# Antibody Fv substitutions against a CopY family transcriptional regulator

The target, a CopY family transcriptional regulator from Eubacteriales: MKKLPDTEFDVMKVVWDNTPPVTTTMIMEQLGTERGWPVPALITMLTRLNEKGFVYSEKKGKMRYYYPLVKKSDYIEFITKEFMSKYHGDSFTSFYSTYYDVRMISDEALDAFVAWVKRRRSEFRRYHSDN

The starting Fv, with heavy and light chains each numbered sequentially: VH: EVQLVQSGAEVKKPGASVKVSCKASGYDFTRLVLSWVRQAPGQRLEWMGYILIDIDYTKYNEKFTGRVTITRDTSASTAYMELSSLRSEDTAVYYCARNAQEQPKSSNNRLDYWGQGTLVTVSS VL: DIQMTQSPSSLSASVGDRVTITCRASQDIDNKLNWYQQKPGKAPKLLLYYASNLESGVPSRFSGSGSGTDYTLTISSLQPEDFATYFCQQDDDSPPTFGGGTKVEIK

Predicted structure:
């Protein structure tokens, strides 16, 4: 699986957010109003998504219909793991320290996060003690 | 090496059902479309349907709608085709085939690797 | 559905002959045509796609041409291993549909 450029990701979001099959008309209605893209540019991006294995398409008459080949959740997991590996050495503490420094977190939000981490640590210990 | 290995030959009575398996290896099973195609003796190939493995989406040739069910087990890298209410004219070799990963100009039903085929004989 | 008509239904030829097989679609399919070889008791094998593109590992004596509704598979110098049935398949409109096949017999 490959990381998508922002424009291709925006197209893919529309494909994921609609019940398949998805038409170029449906995508143009959601993106064309905001972006002003001509139809040939959209076709080029859909062709690239097809080549990268993100969409399947079929033609029936004059209409072409698009289907996601991968779940949005699978892509998000992939890109999250790629990001953690590349920028944080798979270190949650490296990631959180960077994230925390750029965001203002209330005491209440911090307490909730600590509680969440403690629950995850307990789940981890129980799972591995049984193995 | 991409391989598609199918279950063995079956003999069935009219009205019965058959379920043919297709185990994939040598590629990422969830990333590609898998098709089912049949060939009656001396006849042309006939597309039955496909499955988009990851999202579990199936599409069937209308000729078989209501009688064919395509499923998969991603943990076993295996797809299944079940054909119900069998008739003598359903006697055929049934193939699974992979839709090619590279699809220039939106040509999406190029079948680049095929299973060995499963003979299903329907006789009274 | 798009109907695919092949001709001839069978032919006999000698090793070394140039063999031509034709395929006609009931409507323009925009070069979205695949060719398969099937030997007796075996699954089909993809030879060409998008009318003229040679699949990896297929000998260069196989070639394809055509456009619109009329397409041709050519074997420039027939070899003993080319004894088989050849099928075209349109890849333009759903559902994909196949030709009736052409059986090539070696004299």
């Amino acid at each position: 699986m490959k990381k998508l450029p922002d424009t291709e990701f925006d197209v893919m979001k529309v494909v994921w957010d609609n019940t398949p099959p998805v038409t170029t008309t449906m995508i143009m209605e959601q993106l064309g109003t905001e972006r002003g893209w001509p139809v040939p540019a959209l076709i080029t991006m859909l062709t690239r998504l097809n080549e990268k294995g993100f969409v399947y398409s079929e033609k029936k008459g004059k209409m072409r219909y698009y289907y996601p080949l991968v779940k949005k959740s699978d892509y998000i997991e992939f890109i999250t793991k790629e990001f953690m590996s590349k920028y944080h050495g798979d270190s949650f503490t490296s990631f959180y320290s960077t994230y925390y420094d750029v965001r203002m977190i209330s005491d209440e939000a911090l307490d909730a996060f600590v509680a969440w981490v403690k629950r995850r640590r307990s789940e981890f210990r129980r799972y591995h003690s049984d193995n | 090496e991409v391989q598609l290995v199918q279950s063995g030959a079956e003999v069935k009575k009219p009205g019965a059902s058959v379920k043919v398996s297709c185990k994939a290896s040598g590629y990422d099973f969830t990333r590609l479309v898998l098709s089912w195609v049949r060939q009656a003796p001396g006849q042309r190939l006939e597309w039955m349907g496909y499955i988009l493995i990851d999202i579990d989406y199936t599409k069937y040739n209308e000729k078989f709608t209501g009688r064919v069910t395509i499923t998969r087990d991603t943990s076993a890298s295996t797809a299944y085709m079940e054909l119900s209410s069998l008739r003598s004219e359903d006697t055929a070799v049934y193939y699974c085939a992979r839709n090619a990963q590279e699809q220039p100009k939106s040509s999406n039903n190029r079948l680049d690797y095929w299973g060995q085929g499963t003979l299903v004989t329907v006789s009274s | 559905d798009i109907q695919m008509t092949q001709s001839p239904s069978s032919l006999s030829a000698s090793v070394g002959d140039r063999v031509t097989i034709t395929c006609r679609a009931s409507q323009d399919i925009d070069n979205k045509l695949n060719w398969y070889q099937q030997k007796p008791g075996k699954a089909p094998k993809l030879l060409l796609y998008y009318a003229s593109n040679l699949e990896s590992g297929v000998p260069s004596r196989f070639s394809g041409s055509g456009s619109g509704t009329d397409y041709t598979l050519t074997i420039s110098s027939l070899q003993p291993e080319d004894f088989a049935t050849y099928f075209c398949q349109q890849d333009d409109d759903s559902p994909p549909t196949f030709g009736g096949g052409t059986k090539v017999e070696i004299k």

All structures and effects on binding described here were computed by a prediction model, and none was measured in a laboratory.

## CDR-H2 and the target loop at Lys71

A quick pass on heavy Asp54 to Phe predicted weaker binding than for the starting design, which remained the parent, meaning the best design so far. In CDR-H2, the aspartate had rested against target Lys71 and hydrogen-bonded to its backbone, despite the like charge of target Asp74 nearby. The phenylalanine lay along target Pro68, Leu69, Val70 and Lys71. Heavy Ile55 and Tyr57 gained contacts, but heavy Arg31 lost those with target Gly53 and Val70, suggesting that the bulky ring shifted the fit at the expense of CDR-H1.

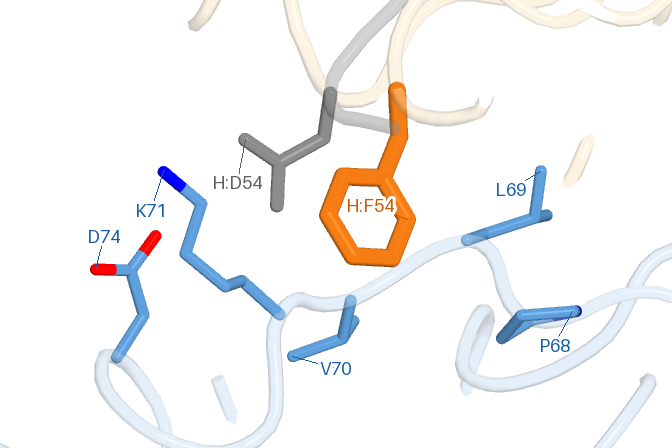
Heavy Asp54 to Phe, with the old side chain in gray, the new one in orange, and target Pro68, Leu69, Val70, Lys71 and Asp74 in blue. Throughout, dashed lines are the polar contacts of just the one model drawn; the discussion ignores those that don't recur across predictions.

## The CDR3 loops and the target strand at Lys59

With heavy Ile53 to Pro, Gln103 to Thr and Asn108 to Ile in place, plus light Asp92 to Tyr, the binder was predicted to fall far short of the parent. The variant could not be placed reliably on the target. Heavy Ile53 and Gln103 had made little or no contact, but heavy Asn108 had hydrogen-bonded to target Asn50 and Ser57, and light Asp92 had formed a salt bridge with target Lys59. Losing either polar side chain could have mattered.

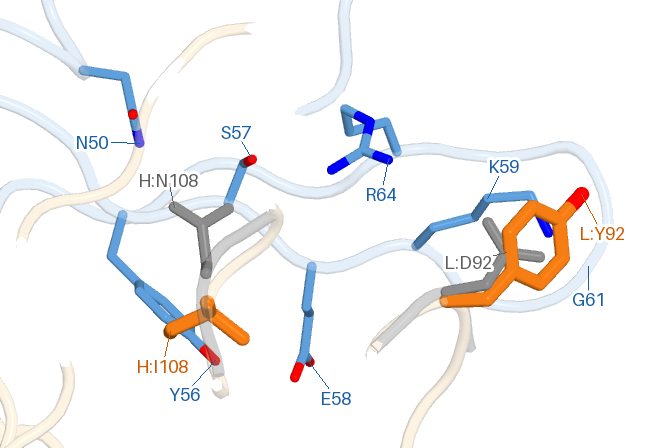
Heavy Asn108 to Ile and light Asp92 to Tyr, overlaid on the parent's pose, with target Asn50, Tyr56, Ser57, Glu58, Lys59, Gly61 and Arg64.

With light Asp92 to Leu alone, the modelled binder held the target far less firmly, and its position became uncertain. Leucine is close to aspartate in shape but has no charge, so this CDR-L3 site probably needed its carboxylate to pair with target Lys59.

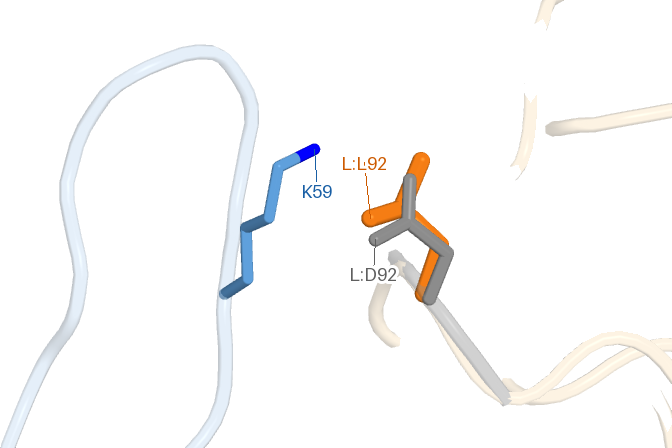
Light Asp92 to Leu, overlaid on the parent's pose beside target Lys59.

## CDR-H1 and CDR-H2

A first look at heavy Arg31 to Pro and Ile55 to Pro predicted a large loss of binding. No dependable complex emerged. Heavy Arg31 had lain against target Met1 and Val70 and hydrogen-bonded to the backbone of target Lys52 and Gly53, while heavy Ile55 had met target Pro68. Proline lacks their reach and restricts the backbone, so either substitution might have disturbed its loop.

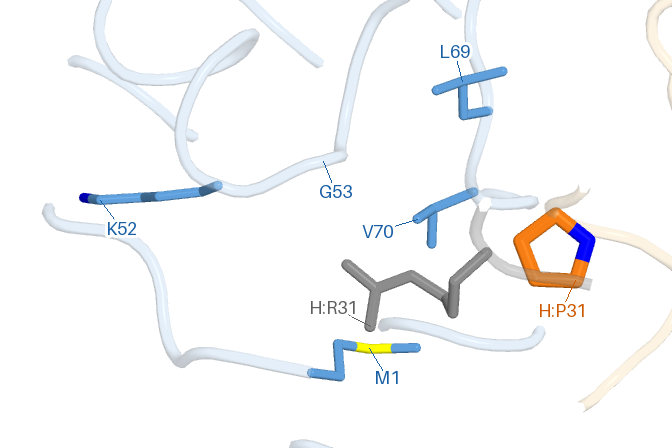
Heavy Arg31 to Pro, with target Met1, Lys52, Gly53, Leu69 and Val70.

## CDR-H3 and the loops around it

With heavy Pro104 to Asp and Ser107 to Phe in place, the binder outperformed the parent in the prediction, and both substitutions were carried forward. Neither CDR-H3 position touched the target consistently before or after, and the only new contact was between heavy Ile55 and target Lys71. The contacts did not explain the gain well.

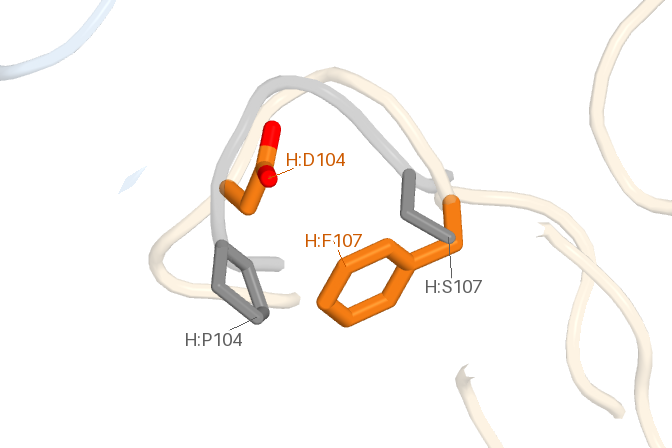
Heavy Ser107 to Phe and Pro104 to Asp, with no target residue near enough to draw.

With light Asp92 to Trp, the binder was predicted to hold the target much less firmly than its new parent. It had no well-defined placement. A large aromatic ring apparently replaced the salt bridge to target Lys59 no better than leucine had.

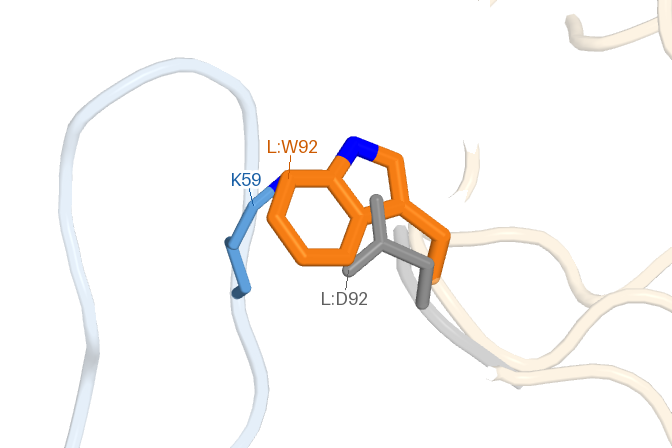
Light Asp92 to Trp, superimposed on the parent's pose beside target Lys59.

A quick pass on heavy Leu52 to Val, Glu102 to Asn, Gln103 to Tyr and Lys105 to Gln predicted much poorer binding. The variant's position on the target was unresolved. In the parent, heavy Leu52 had nestled against target Tyr56, Tyr67 and Leu69, and heavy Gln103 against target Glu51, while the other two residues made little or no contact. Valine may have been too short for that hydrophobic patch, but its effect was not isolated.

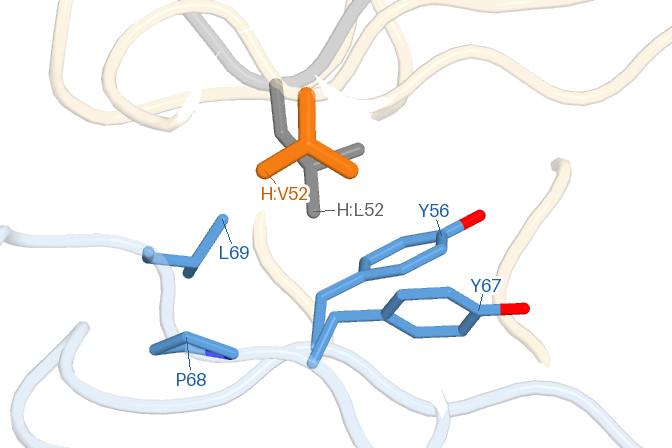
Heavy Leu52 to Val, with target Tyr56, Tyr67, Pro68 and Leu69.

With heavy Gln103 to Thr and light Asp92 to Tyr in place, the modelled binder underperformed the parent by a wide margin. It yielded no trustworthy complex. The substitutions replaced the partners of target Glu51 and Lys59, respectively, and the single substitutions at light Asp92 made the missing salt bridge the likelier cause.

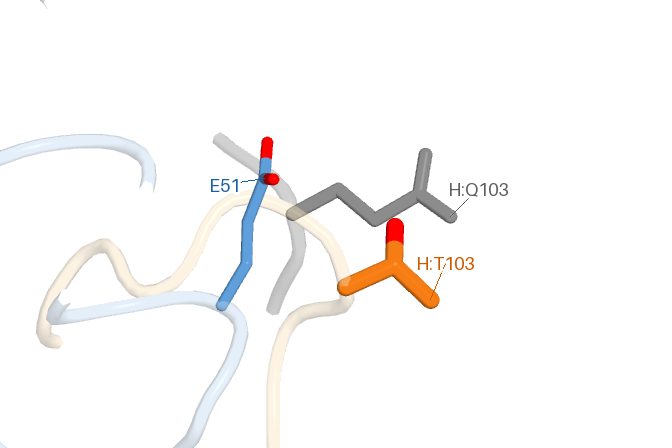
Heavy Gln103 to Thr, overlaid on the parent's pose beside target Glu51.

With heavy Asn99 to Leu, the binder was predicted to hold the target more firmly, and this variant became the parent. The asparagine, at the base of CDR-H3, had only grazed target Tyr56, whereas leucine packed against it. Heavy Glu102 also settled against target Asn50. A nonpolar side chain of similar size probably suited the tyrosine ring better than an amide did.

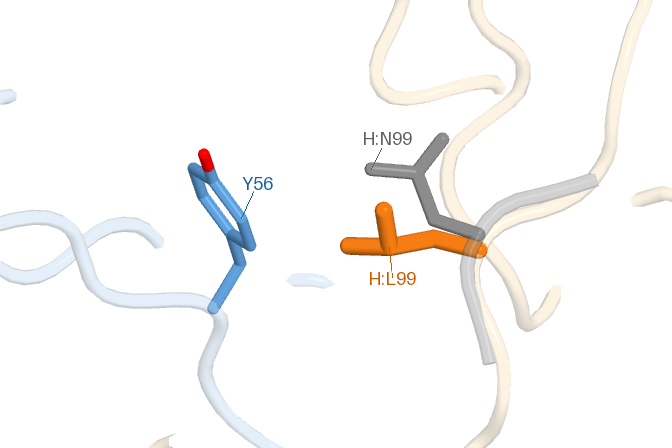
Heavy Asn99 to Leu, with target Tyr56.

## The heavy-chain face

A check of heavy Asp54 to Gly predicted about the same binding, so the parent was kept. Glycine only brushed target Leu69 and Lys71, the hydrogen bond to the latter's backbone disappeared, and heavy Glu102 lost its packing against target Asn50. Relief of the repulsion from target Asp74 may have offset these losses. The aspartate thus looked dispensable, which fitted bulk having been the problem with phenylalanine.

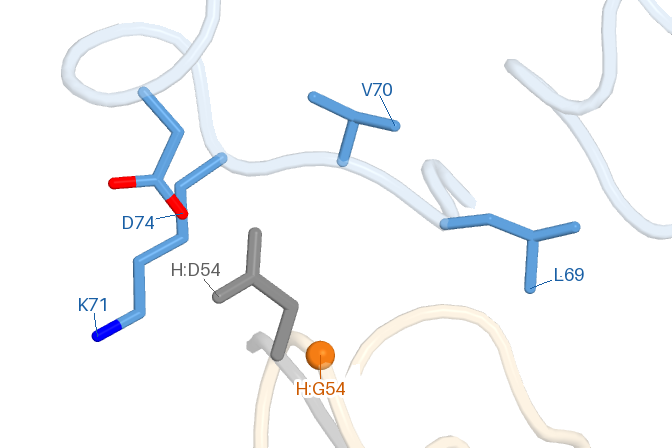
Heavy Asp54 to Gly, with target Leu69, Val70, Lys71 and Asp74.

With heavy Arg31 to Ile and Tyr50 to Arg in place, computed binding fell far below the parent's. Heavy Ile31 lost the hydrogen bonds to the backbone of target Lys52 and Gly53 and scarcely reached target Val70. Heavy Arg50 formed a salt bridge with target Glu58, but gave up the tyrosine's hydrogen bond to that residue and its packing against target Tyr56 and Glu58. Heavy Lys59 also stopped packing against that glutamate, while light Asp92 gained packing against target Lys59. The new contacts apparently could not make up for the combined losses.

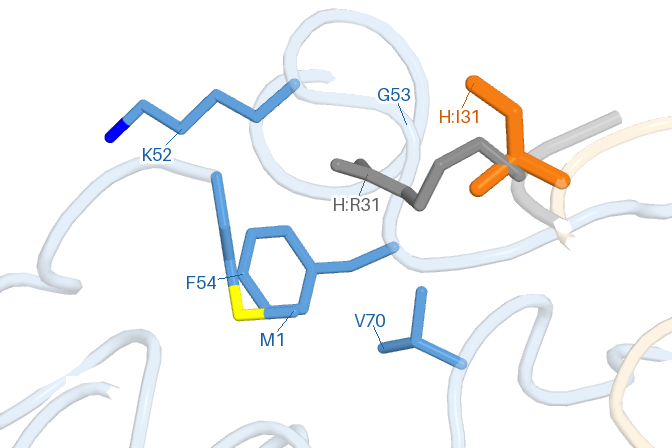
Heavy Arg31 to Ile, with target Met1, Lys52, Gly53, Phe54 and Val70.

With heavy Gln103 to Thr alone, the modelled binder held the target about as firmly, and the substitution was not retained. Neither residue made a lasting contact in this background. That tolerance further implicated light Asp92 to Tyr in their earlier pairing, although the parent had since changed.

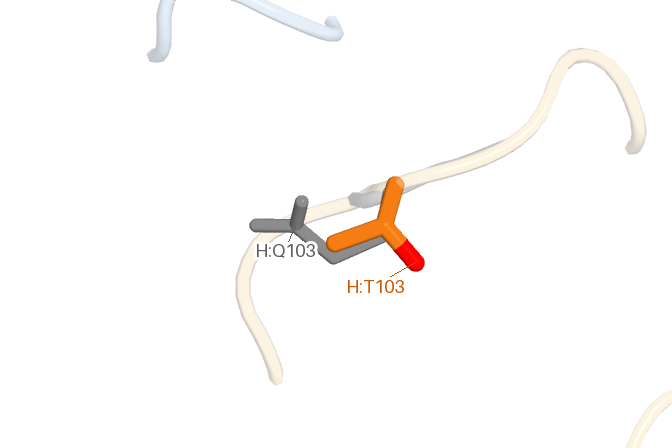
Heavy Gln103 to Thr, with no target residue near enough to draw.

## CDR-H3 and the target helix at Asn50

A quick pass on heavy Phe107 to Leu and light Asp92 to Tyr predicted a steep drop in binding. The variant found no reliable position. Heavy Phe107, which had lacked steady contacts when introduced, lay against target Leu46, Thr47, Asn50, Arg64 and Tyr66 in the current parent. Leucine might have covered less of that surface, but losing the light-chain salt bridge could have been enough by itself.

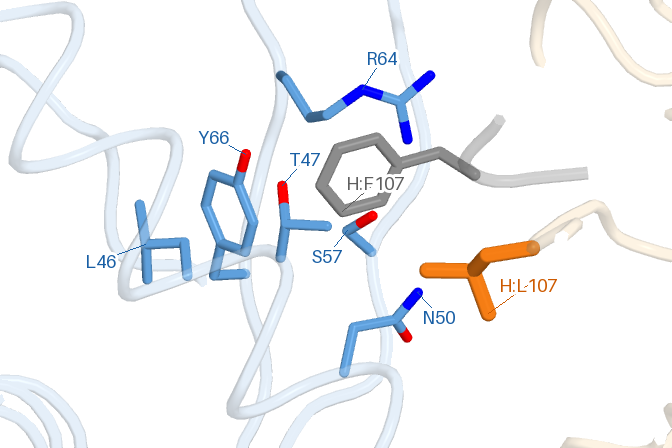
Heavy Phe107 to Leu, overlaid on the parent's pose, with target Leu46, Thr47, Asn50, Ser57, Arg64 and Tyr66.

With heavy Glu102 to Gln, Asp104 to Thr, Phe107 to Gly and Asn109 to Arg in place, the binder was predicted to trail far behind the parent. Its binding orientation was uncertain. Heavy Glu102 had contacted target Asn50, and heavy Asp104 had skimmed target Glu51. Glycine removed the ring lying on this helix, and arginine may have been too long where heavy Asn109 had met target Tyr56 and hydrogen-bonded to the backbone of target Ser57. These effects could not be separated.

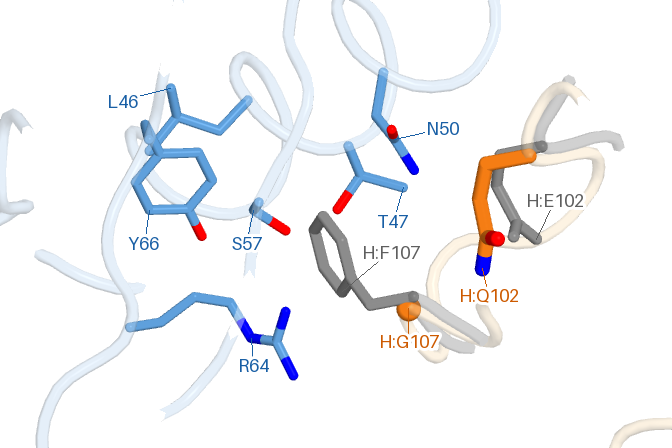
Heavy Phe107 to Gly and Glu102 to Gln, overlaid on the parent's pose, with target Leu46, Thr47, Asn50, Ser57, Arg64 and Tyr66.

With heavy Asp54 to Asn, Phe107 to His and Asn109 to Gln, plus light Ser94 to Trp, the modelled binder held the target far less firmly. Yet hydrogen bonds appeared: heavy Asn54 bonded to target Asp74 and the Leu69 backbone, and heavy His107 to target Thr47, Asn50 and Ser57. Light Trp94 kept the backbone bond to target Lys59 and also bonded to target Lys60. However, heavy His107 no longer covered target Leu46, Arg64 or Tyr66, and heavy Asn54 and Gln109 lacked the old bonds to the target backbone at Lys71 and Ser57. The added polar contacts seemed a poor exchange, though no single cause was isolated.

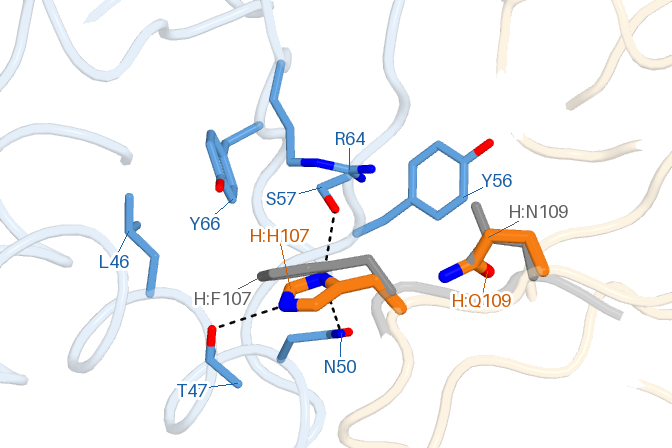
Heavy Phe107 to His and Asn109 to Gln, with target Leu46, Thr47, Asn50, Tyr56, Ser57, Arg64 and Tyr66.

## CDR-H2 and the surrounding loops

A check of heavy Asp54 to Glu, Ile55 to Asp and Glu102 to Asp, with light Lys32 to Tyr, predicted far weaker binding. The complex was poorly defined. Heavy position 54 stayed acidic near target Asp74, and another acid replaced the isoleucine resting on target Pro68 and Lys71, plausibly trading packing for repulsion. The heavy side chain that had met target Asn50 was also shortened. Any benefit from removing the charge of light Lys32 near target Arg64 was hidden.

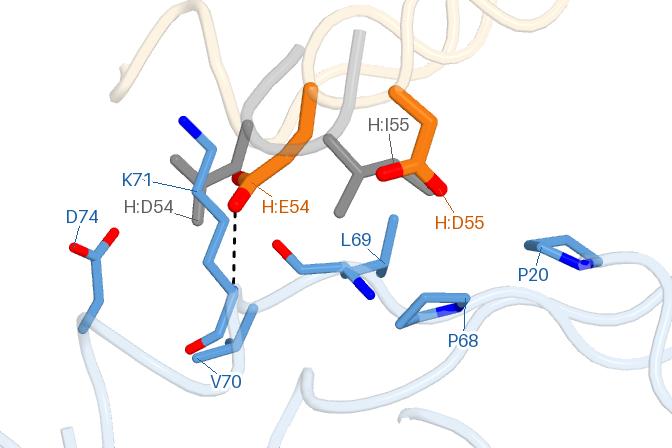
Heavy Asp54 to Glu and Ile55 to Asp, with target Pro20, Pro68, Leu69, Val70, Lys71 and Asp74.

With heavy Leu32 to Tyr, Leu52 to Ile, Glu102 to Phe and Ser106 to Gly in place, the binder outperformed the parent in the prediction, and all four were kept. Heavy Phe102 lay against target Lys52 and Gly53 instead of Asn50, which heavy Gly106 now touched lightly. Heavy Ile52 kept target Tyr67 and Leu69 but lost Tyr56. Heavy Tyr32, like the leucine, made no consistent contact, while neighbouring Arg31 regained target Met1. The new aromatic packing may have helped, but the gain belonged to the set.

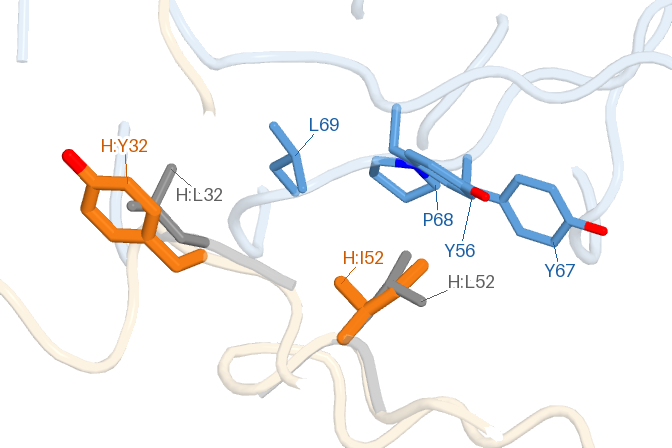
Heavy Leu52 to Ile and Leu32 to Tyr, with target Tyr56, Tyr67, Pro68 and Leu69.

## The interface as a whole

That variant was the best overall, with a confidently modelled interface and far better predicted binding than the start. It carried heavy Leu32 to Tyr, Leu52 to Ile, Asn99 to Leu, Glu102 to Phe, Pro104 to Asp, Ser106 to Gly and Ser107 to Phe, with the light chain unchanged.

Its sequence: VH: EVQLVQSGAEVKKPGASVKVSCKASGYDFTRYVLSWVRQAPGQRLEWMGYIIIDIDYTKYNEKFTGRVTITRDTSASTAYMELSSLRSEDTAVYYCARLAQFQDKGFNNRLDYWGQGTLVTVSS VL: DIQMTQSPSSLSASVGDRVTITCRASQDIDNKLNWYQQKPGKAPKLLLYYASNLESGVPSRFSGSGSGTDYTLTISSLQPEDFATYFCQQDDDSPPTFGGGTKVEIK

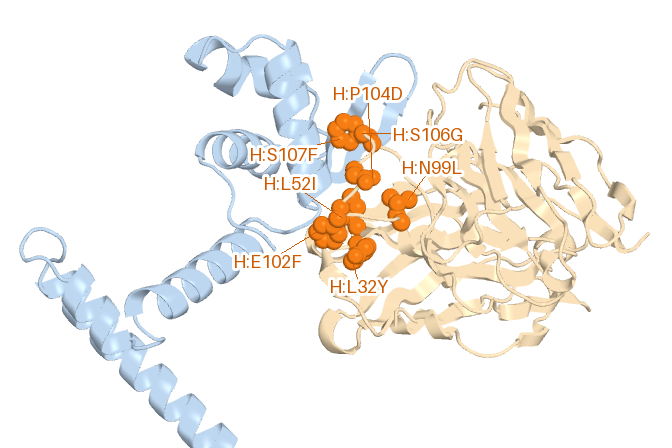
The whole final complex, with the target in pale blue, the binder in pale orange and side chains that differ from the start as orange spheres.

The predictions favored hydrophobic packing from the heavy chain, flanked by specific polar contacts. Single substitutions gave the clearest support to an acid at light position 92, facing target Lys59, and a nonpolar side chain at heavy position 99, against target Tyr56.

Combined substitutions gave less direct support to phenylalanine at heavy positions 102 and 107, along the target helix and its end, and to leucine or isoleucine at heavy position 52 and isoleucine at 55, over target Tyr67 to Leu69. They also favored keeping heavy Arg31 and Asn109 for their hydrogen bonds to the target backbone, and heavy Tyr50 against target Tyr56 and Glu58.

Heavy position 54 tolerated glycine, and heavy position 103 tolerated threonine. The predictions argued against hydrophobic or aromatic replacements for light Asp92, a bulky ring at heavy position 54 and, less certainly, prolines at heavy positions 31 and 55 or giving up established packing for extra polar contacts.